Biochemist: Which chemical problem does this site pose? The target is a HicB family protein from Gammaproteobacteria, and the binder is a 69-residue minibinder with three helices.
Target sequence: MLQRYPVDLTLAEDGTIVAQAVDLPEALTFGDTEAEALATVRDALHVALTGYLEDRRDIPAPSRPKRGQQSIALDPTTALKLGIYRGMREHGITQAALAEQLAIDARQVRRILDLDHNTRLDHLEAALAVVGKRLVIDLVDRVA
Starting binder: RYDALRRQLQQLLDKAFTDDDALDEAIEMFEDEAKKSSGRHLLFFEIAVEVLKERRDENRARKAAEAAQ

Here is the predicted structure of the unmutated complex.
């Protein structure tokens, strides 16, 4: 299940649209249009989440969107890497233990947990299995 | 222009970062964003840093006053 983070858009007096992620307030930026502000805050959210992983902090769970809030879906790869990270914290699995179980070195584990690194799906699946998770993919018809 | 944006950022940031460690981390993050930025983005992040540093200074002064009672 892909996670969506709610975002507040606020029109400033000078016409600037300020965007802030509700659960990660440091994901704060602006745009001249709603579309620009949303695209820019999506990038700010990605940077903020990277910081949580680097600092080994608990990632804030997405709040339910309130009336008037928009939301941002995470990319599937990012969502899987966050799932691996959360699973490691939930089960007390260290990066060293993950490396040992996957028979890879520490650098490869850091790459799996690096939101900016392209990680192959089979590697993500293997890491998910270590934290006790199985990937299920479902394709649904578009709804009109 | 500067005053309006600063007031808005103060409102948005006053409710965030409830402890000193979170506040320090946010300041560092916005300083890093400012380093990568120019023009309006640089101004935006510099104002965010100013607002957060003022709040940090106010928090420290309040805690010092409470400890002296």
């Amino acid at each position: 299940m892909l996670q969506r983070y709610p975002v507040d858009l606020t029109l400033a007096e000078d016409g600037t649209i300020v965007a802030q992620a509700v659960d990660l307030p440091e994901a704060l930026t602006f745009g001249d249009t709603e579309a620009e502000a949303l695209a820019t805050v999506r990038d700010a959210l990605h940077v903020a989440l990277t910081g949580y992983l680097e600092d080994r902090r608990d990632i804030p769970a997405p709040s339910r969107p309130k009336r008037g809030q928009q939301s941002i879906a995470l990319d599937p790869t990012t969502a899987l890497k966050l799932g691996i990270y959360r699973g490691m914290r939930e089960h007390g699995i260290t990066q060293a233990a993950l490396a040992e179980q996957l028979a890879i070195d520490a650098r490869q584990v850091r790459r799996i947990l690096d939101l900016d690194h392209n990680t192959r799906l089979d590697h993500l699946e293997a890491a998910l299995a270590v934290v006790g998770k199985r990937l299920v993919i479902d394709l649904v018809d578009r709804v009109a | 222009r500067y005053d309006a944006l600063r007031r808005q950022l103060q409102q948005l940031l006053d409710k965030a970062f409830t402890d000193d460690d979170a506040l320090d981390e946010a300041i560092e993050m916005f300083e890093d964003e400012a380093k990568k930025s120019s023009g309006r983005h640089l101004l935006f992040f510099e104002i965010a840093v100013e607002v957060l540093k003022e709040r940090r200074d106010e928090n420290r002064a309040r805690k010092a006053a409470e400890a002296a009672q």

Structural biologist: The site mixes greasy and charged surface. Target strands offer Val18, Leu28 and Phe30, a target helix offers Val47, Ala48, Gly51 and Tyr52, and acids such as Glu13, Glu26, Asp32 and Asp55 sit among them, with Arg57 nearby. A binder has to cover the greasy parts without leaving charges badly matched. Structures and outcomes here are all computed, not measured: a structure prediction model scores the interface, and each effect on binding is read from that.

Biochemist: The first step pairs F17L, in the loop after helix 1, with F30Y, in helix 2. Binder Phe17 rests on target Pro25 and Glu26, and Phe30 on Glu26 and Leu28. What happens?

Structural biologist: The pair ranks worse, so the starting design stands. Neither new side chain is placed with confidence, so the contacts can't say why. One possibility is that Tyr30's added hydroxyl suits greasy Leu28 poorly, but the two replacements aren't separated.

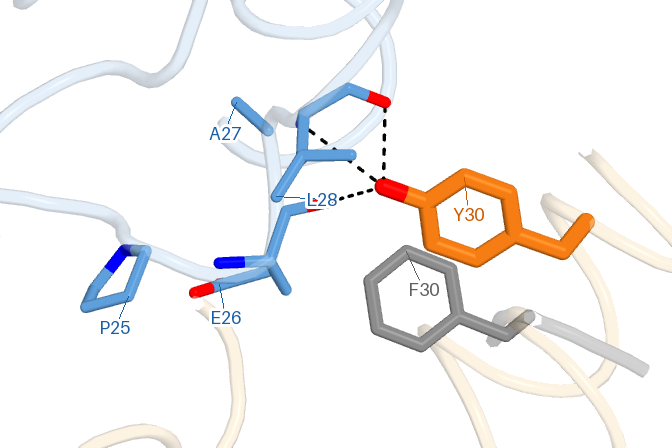
Close-up of F30Y near target residues Pro25, Glu26, Ala27 and Leu28, with the old side chain gray, the new one orange and the target blue. These views use one predicted model apiece and draw its polar contacts as dashes; the description keeps to bonds found in a majority of the models.

Biochemist: Next is A67Q, near the end of helix 3, where alanine has no steady contact with the target.

Structural biologist: Predicted binding is unchanged, and the replacement is not carried forward. Gln67 finds no steady contact either, which probably explains the silence.

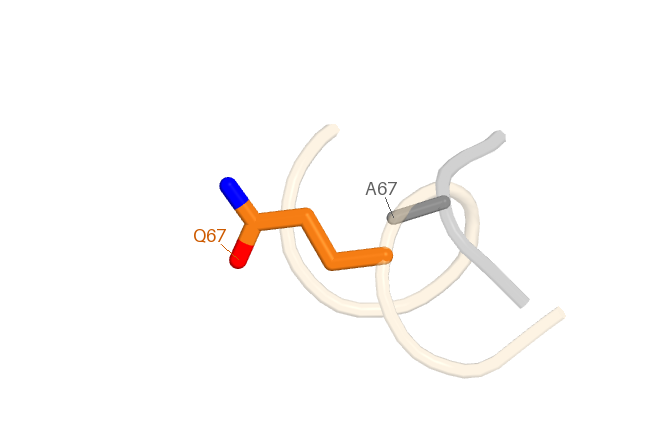
Close-up of A67Q, with no target residue near enough to be drawn.

Biochemist: Then E25F, in helix 2. Binder Glu25 forms a salt bridge with target Arg57 but also sits near Asp55, which has the same charge.

Structural biologist: This replacement is predicted to boost binding by a large margin, and it becomes part of the best design so far. Phe25 gives up the salt bridge but lies against Glu26, Gly51, Tyr52, Asp55 and Arg57. The likely gain is broad aromatic contact, with the clash of like charges removed.

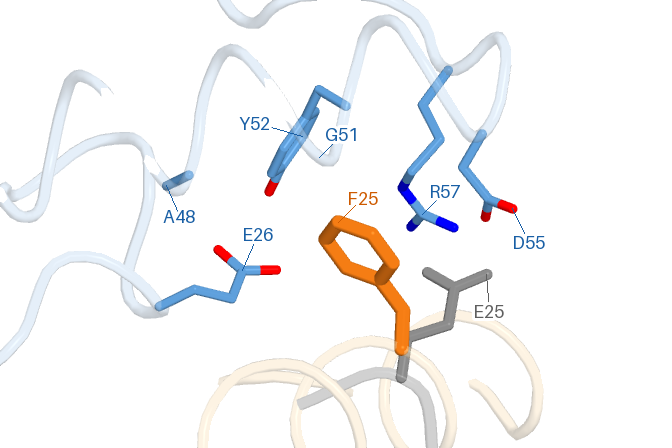
Close-up of E25F with target residues Glu26, Ala48, Gly51, Tyr52, Asp55 and Arg57.

Biochemist: The following step joins L12Q, in helix 1, to F25L. Leu12 sits on target Val18.

Structural biologist: The predicted effect is strongly negative, and both are dropped. Gln12 still reaches Val18, though a polar side chain is a poorer match for valine. Leu25 keeps only a marginal contact with Arg57, perhaps because it is smaller than phenylalanine. The step can't divide the blame.

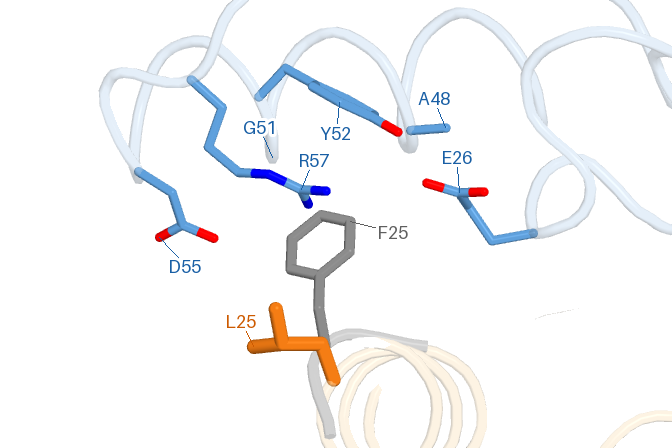
Close-up of F25L with target residues Glu26, Ala48, Gly51, Tyr52, Asp55 and Arg57.

Biochemist: What about M29Q, one helical turn on from Phe25? Met29 covers target Val47, Ala48 and Gly51.

Structural biologist: It ranks worse, so methionine stays. Gln29 only grazes Val47 and Ala48, and Leu12 loses its packing against Val18 while its backbone gains a hydrogen bond to Gln20. A polar side chain probably suits this greasy patch badly.

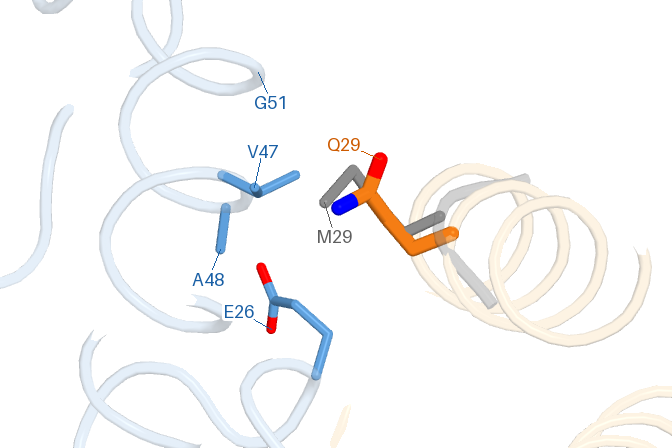
Close-up of M29Q with target residues Glu26, Val47, Ala48 and Gly51.

Biochemist: The same position is tried as M29F, together with H41R in helix 3, where His41 lies against target Phe30.

Structural biologist: The pair ranks better, and both replacements are carried forward. Phe29 covers Glu26, Val47 and Ala48, while Arg41 stays on Phe30 and adds a hydrogen bond to Thr29. Either could account for the gain, since no step tests them apart.

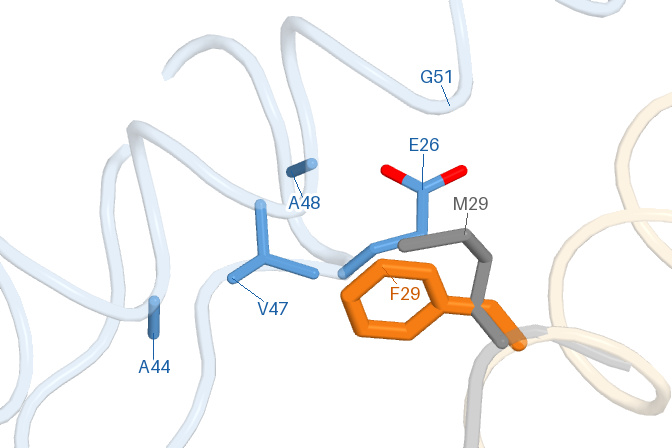
Close-up of M29F with target residues Glu26, Ala44, Val47, Ala48 and Gly51.

Biochemist: Now a very small change, A16G, in the loop after helix 1. Ala16 touches target Pro25.

Structural biologist: Predicted binding is greatly reduced, and alanine is kept. Gly16 has almost no contact with Pro25, and Gln8 lets go of Val18. Leu13 picks up Leu28 and the Leu12 backbone bonds to Gln20, without rescuing the design. Glycine lacks a side chain and loosens a loop, which may be the cause.

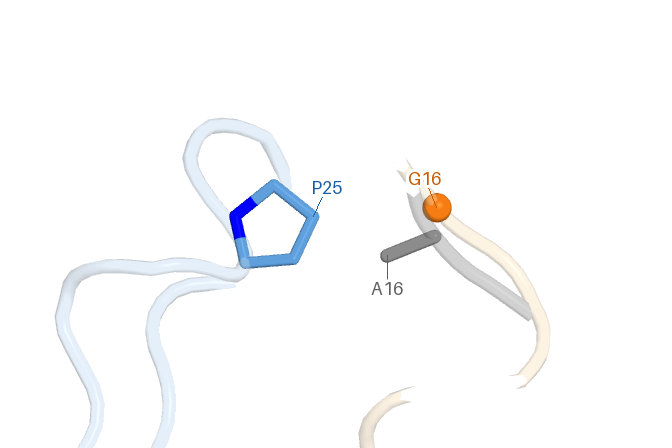
Close-up of A16G with target residue Pro25.

Biochemist: Q8V comes with A68N. Gln8, in helix 1, hydrogen-bonds to the backbone of target Thr10 and touches Ala12 and Val18. Ala68, near the end of helix 3, has no steady contact.

Structural biologist: Predicted binding is improved, and both join the best design so far. Val8 loses the hydrogen bond but rests on Thr10, Ala12 and Val18. Nearby, Ala4 gains Asp14 and Leu5 gains Thr16. Asn68 stays out of contact, so valine's greasy fit is the likelier source, though the two aren't tested separately.

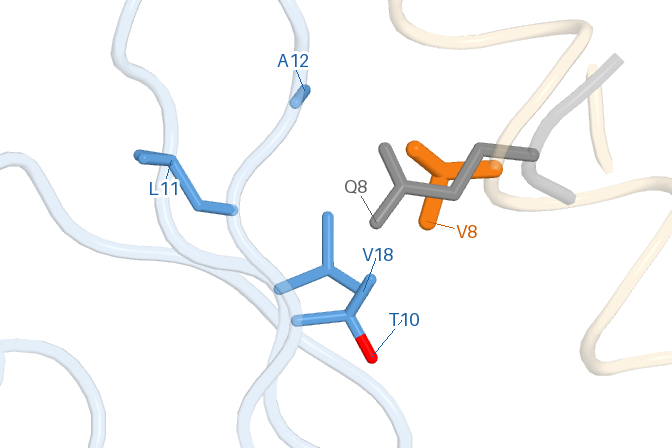
Close-up of Q8V with target residues Thr10, Leu11, Ala12 and Val18.

Biochemist: The next step is F25M with R40A. Arg40, in helix 3, forms a salt bridge with target Asp32, a hydrogen bond to Thr16 and a contact with Phe30.

Structural biologist: Together they rank worse, and neither is kept. Met25 holds on to Arg57 alone, and Ala40 to Phe30 alone. Losing the positive charge beside Asp32 probably hurts, as may losing the aromatic ring, but the shares are unknown.

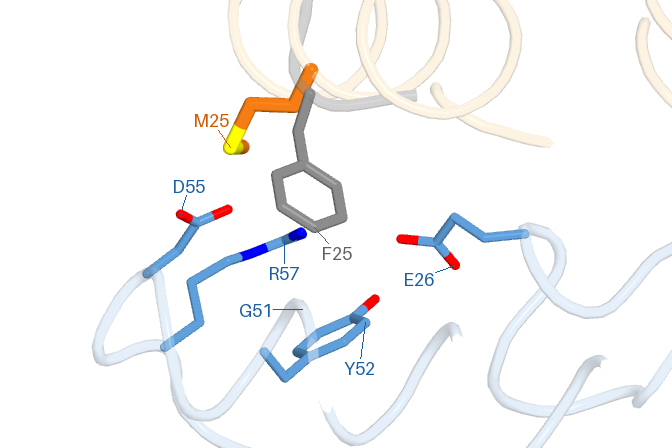
Close-up of F25M with target residues Glu26, Gly51, Tyr52, Asp55 and Arg57.

Biochemist: R7K, in helix 1, is paired with A67Q again. Arg7 forms a salt bridge with target Glu13.

Structural biologist: The design holds level, so nothing is carried forward. Lys7 keeps the salt bridge, as expected when one positive charge replaces another, and Gln67 again has no steady contact.

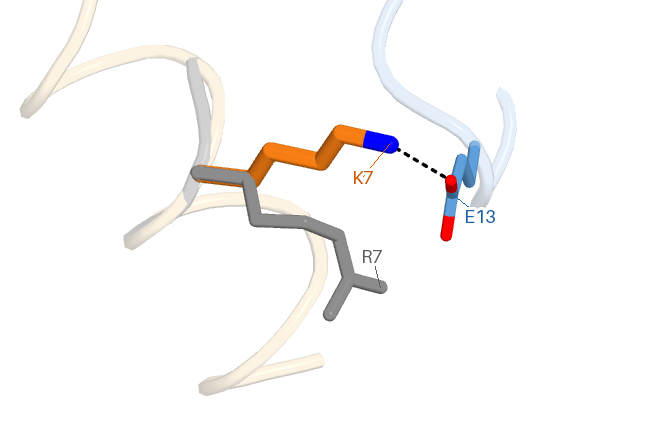
Close-up of R7K with target residue Glu13.

Biochemist: R7K returns with a different partner, D24N, in helix 2. Asp24 has no steady contact.

Structural biologist: Again there is no real change in predicted binding, and the best design so far stays as it is. The bridge from Lys7 to Glu13 persists, and Asn24 is as detached as Asp24 was.

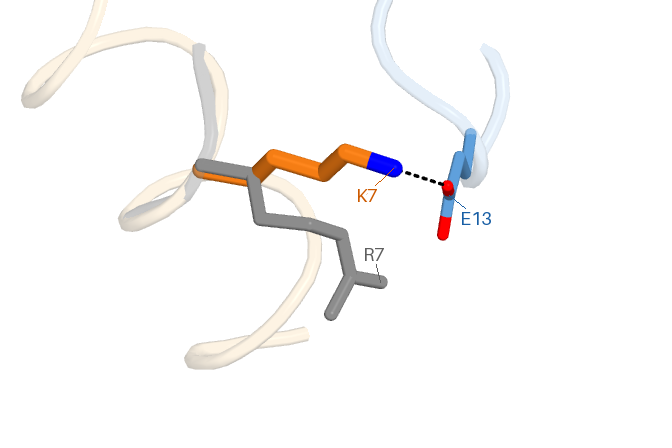
Close-up of R7K with target residue Glu13.

Biochemist: Then L5M, in helix 1, with F30L. Leu5 now touches target Thr16, and Phe30 still sits on Glu26 and Leu28.

Structural biologist: The pair ranks far worse and is set aside. Met5 has no steady contact, Leu30 only brushes Glu26, and Ala4 loses Glu13 and Asp14. Leu13 gains Leu28, which doesn't compensate. The smaller, non-aromatic Leu30 may cover less, but Met5 could matter too.

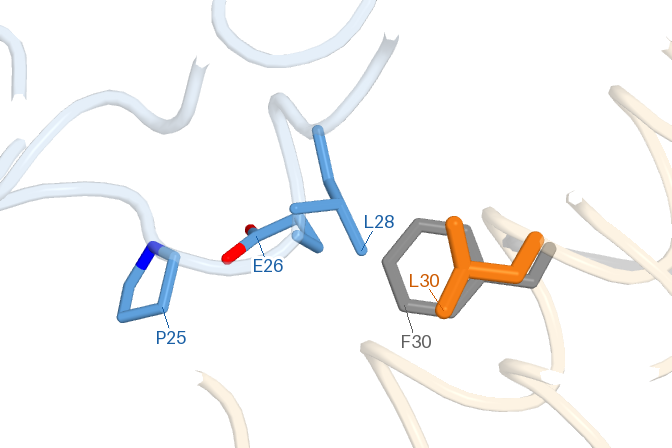
Close-up of F30L with target residues Pro25, Glu26 and Leu28.

Biochemist: Here F25L is back, this time with L12E.

Structural biologist: The predicted effect is negative and large, so Leu12 and Phe25 remain. Glu12 loses Val18 and comes near target Asp8, a like charge that probably repels it. Leu25 again has only a slight contact with Arg57. As before, the two effects are tangled.

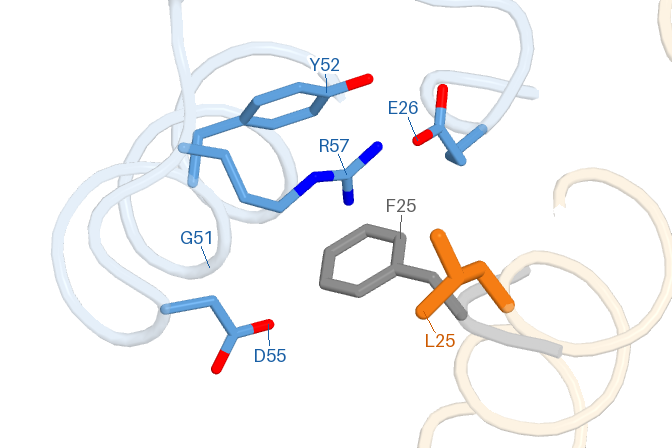
Close-up of F25L with target residues Glu26, Gly51, Tyr52, Asp55 and Arg57.

Biochemist: A22S is next, early in helix 2, where Ala22 has a slight contact with target Arg57.

Structural biologist: It ranks about the same and is not carried forward. Ser22 loses that contact, Phe25 lets go of Gly51, Tyr52 and Asp55, and Leu13 gains Leu28. The contacts don't explain why so much rearrangement costs nothing.

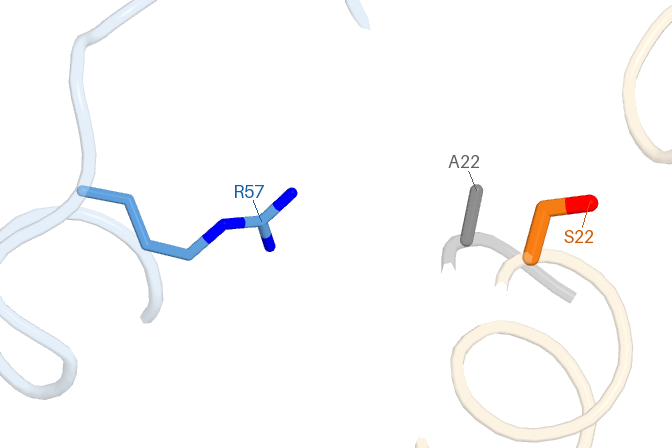
Close-up of A22S with target residue Arg57.

Biochemist: Position 22 is tried again as A22V, alongside R1W at the start of the chain. Arg1 lightly touches target Asp14.

Structural biologist: This pair is predicted to diminish binding severely, so both originals stay. Trp1 lies more fully on Asp14, while Val22 loses Arg57. Phe25 and Leu13 shift just as they do with A22S, which is neutral, so those shifts don't explain the drop. Replacing a positive charge beside an acid may contribute.

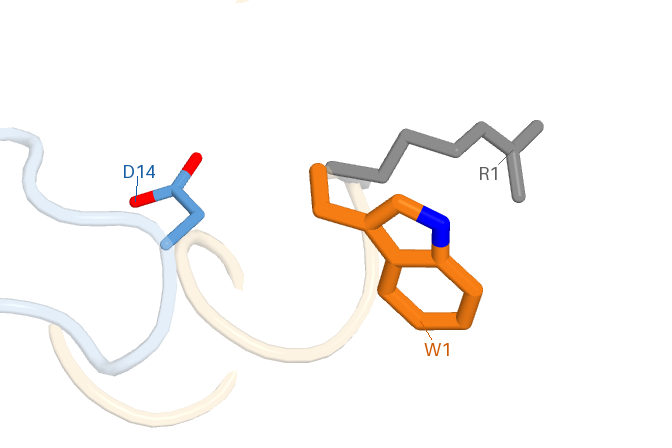
Close-up of R1W with target residue Asp14.

Biochemist: And L9F, in helix 1? Leu9 rests on target Leu28.

Structural biologist: It ranks worse, so leucine stays. Phe9 keeps Leu28, but Leu12 loses Val18. The larger ring may be disturbing its neighbor.

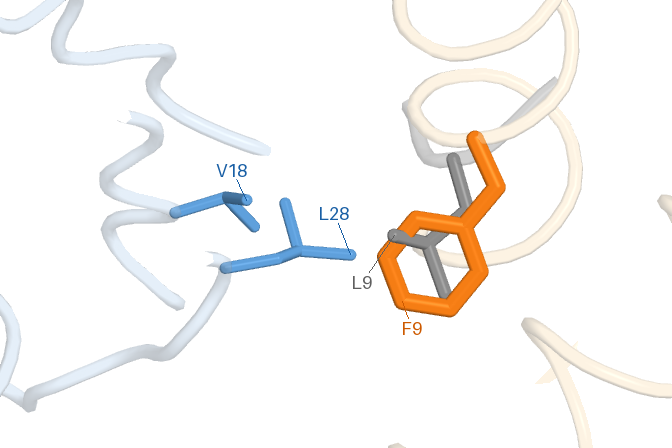
Close-up of L9F with target residues Val18 and Leu28.

Biochemist: A48I changes the binder's own Ala48, in helix 3, which has no steady contact with the target.

Structural biologist: Predicted binding stays put, and alanine is retained. Ile48 reaches target Leu28, while Leu5 loses Thr16. The gain and the loss may cancel.

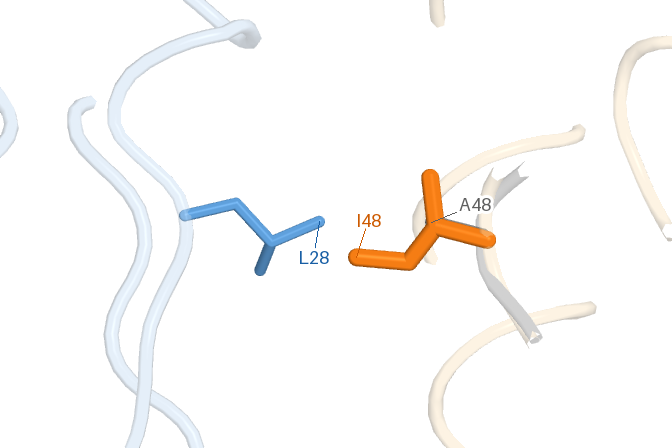
Close-up of A48I with target residue Leu28.

Biochemist: K36I, at the end of helix 2, goes with R40F. Lys36 only skims target Val47, and Arg40 still holds Asp32, Thr16 and Phe30.

Structural biologist: The pair ranks worse, and neither is adopted. Phe40 covers Thr16 and Phe30 but can't form the salt bridge with Asp32, a likely cost. Ile36 has no steady contact, and its share is unknown.

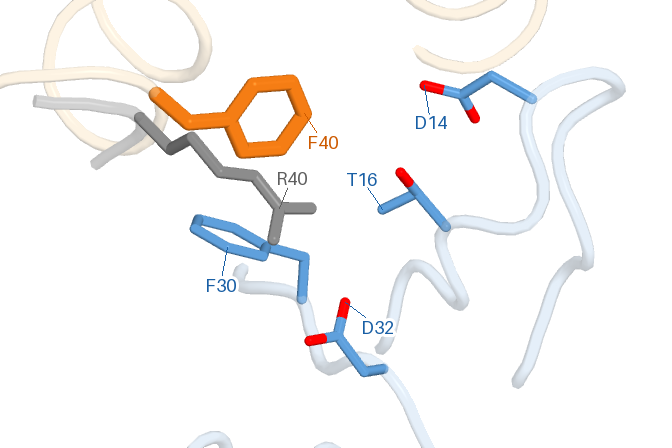
Close-up of R40F with target residues Asp14, Thr16, Phe30 and Asp32.

Biochemist: Which design comes out on top?

Structural biologist: The one carrying Q8V, E25F, M29F, H41R and A68N. It ranks far better than the start, with a confidently predicted interface.
Best design: RYDALRRVLQQLLDKAFTDDDALDFAIEFFEDEAKKSSGRRLLFFEIAVEVLKERRDENRARKAAEANQ

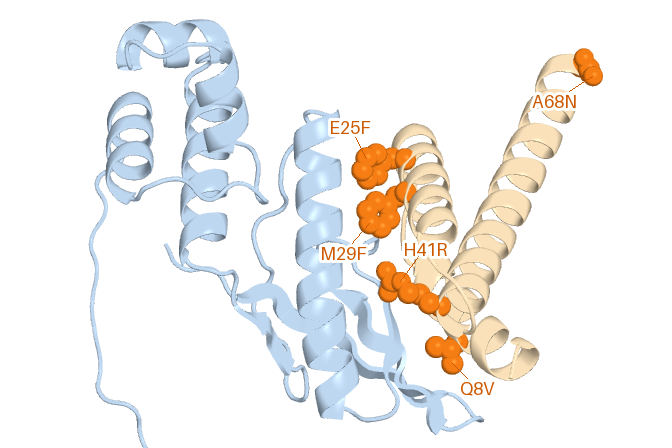
The whole final complex, target pale blue and binder pale orange, with the side chains that differ from the start as orange spheres.

Biochemist: So what does this target want from a binder?

Structural biologist: Above all, the predictions favor phenylalanine at position 25, against Gly51, Tyr52 and Arg57. Replacing Glu25 gives the clearest gain, while leucine and methionine fare worse there, though always with a partner change. Position 29 wants a greasy side chain for Val47 and Ala48: glutamine alone loses ground, and phenylalanine does well alongside Arg41.

In helix 1, leucine suits position 9, and probably position 12 against Val18, where glutamine and glutamate both appear in poor pairs. Valine looks good at position 8. Ala16 should stay, since glycine alone is costly.

Charge matters where it meets its opposite. Position 7 accepts arginine or lysine facing Glu13, and Arg40 seems worth keeping for Asp32, though both of its replacements came with others. Phe30 also looks best left alone, with the same caution. What to avoid is polar groups on the greasy patches, acids near the target's acids, and effort spent on position 67, which makes no contact.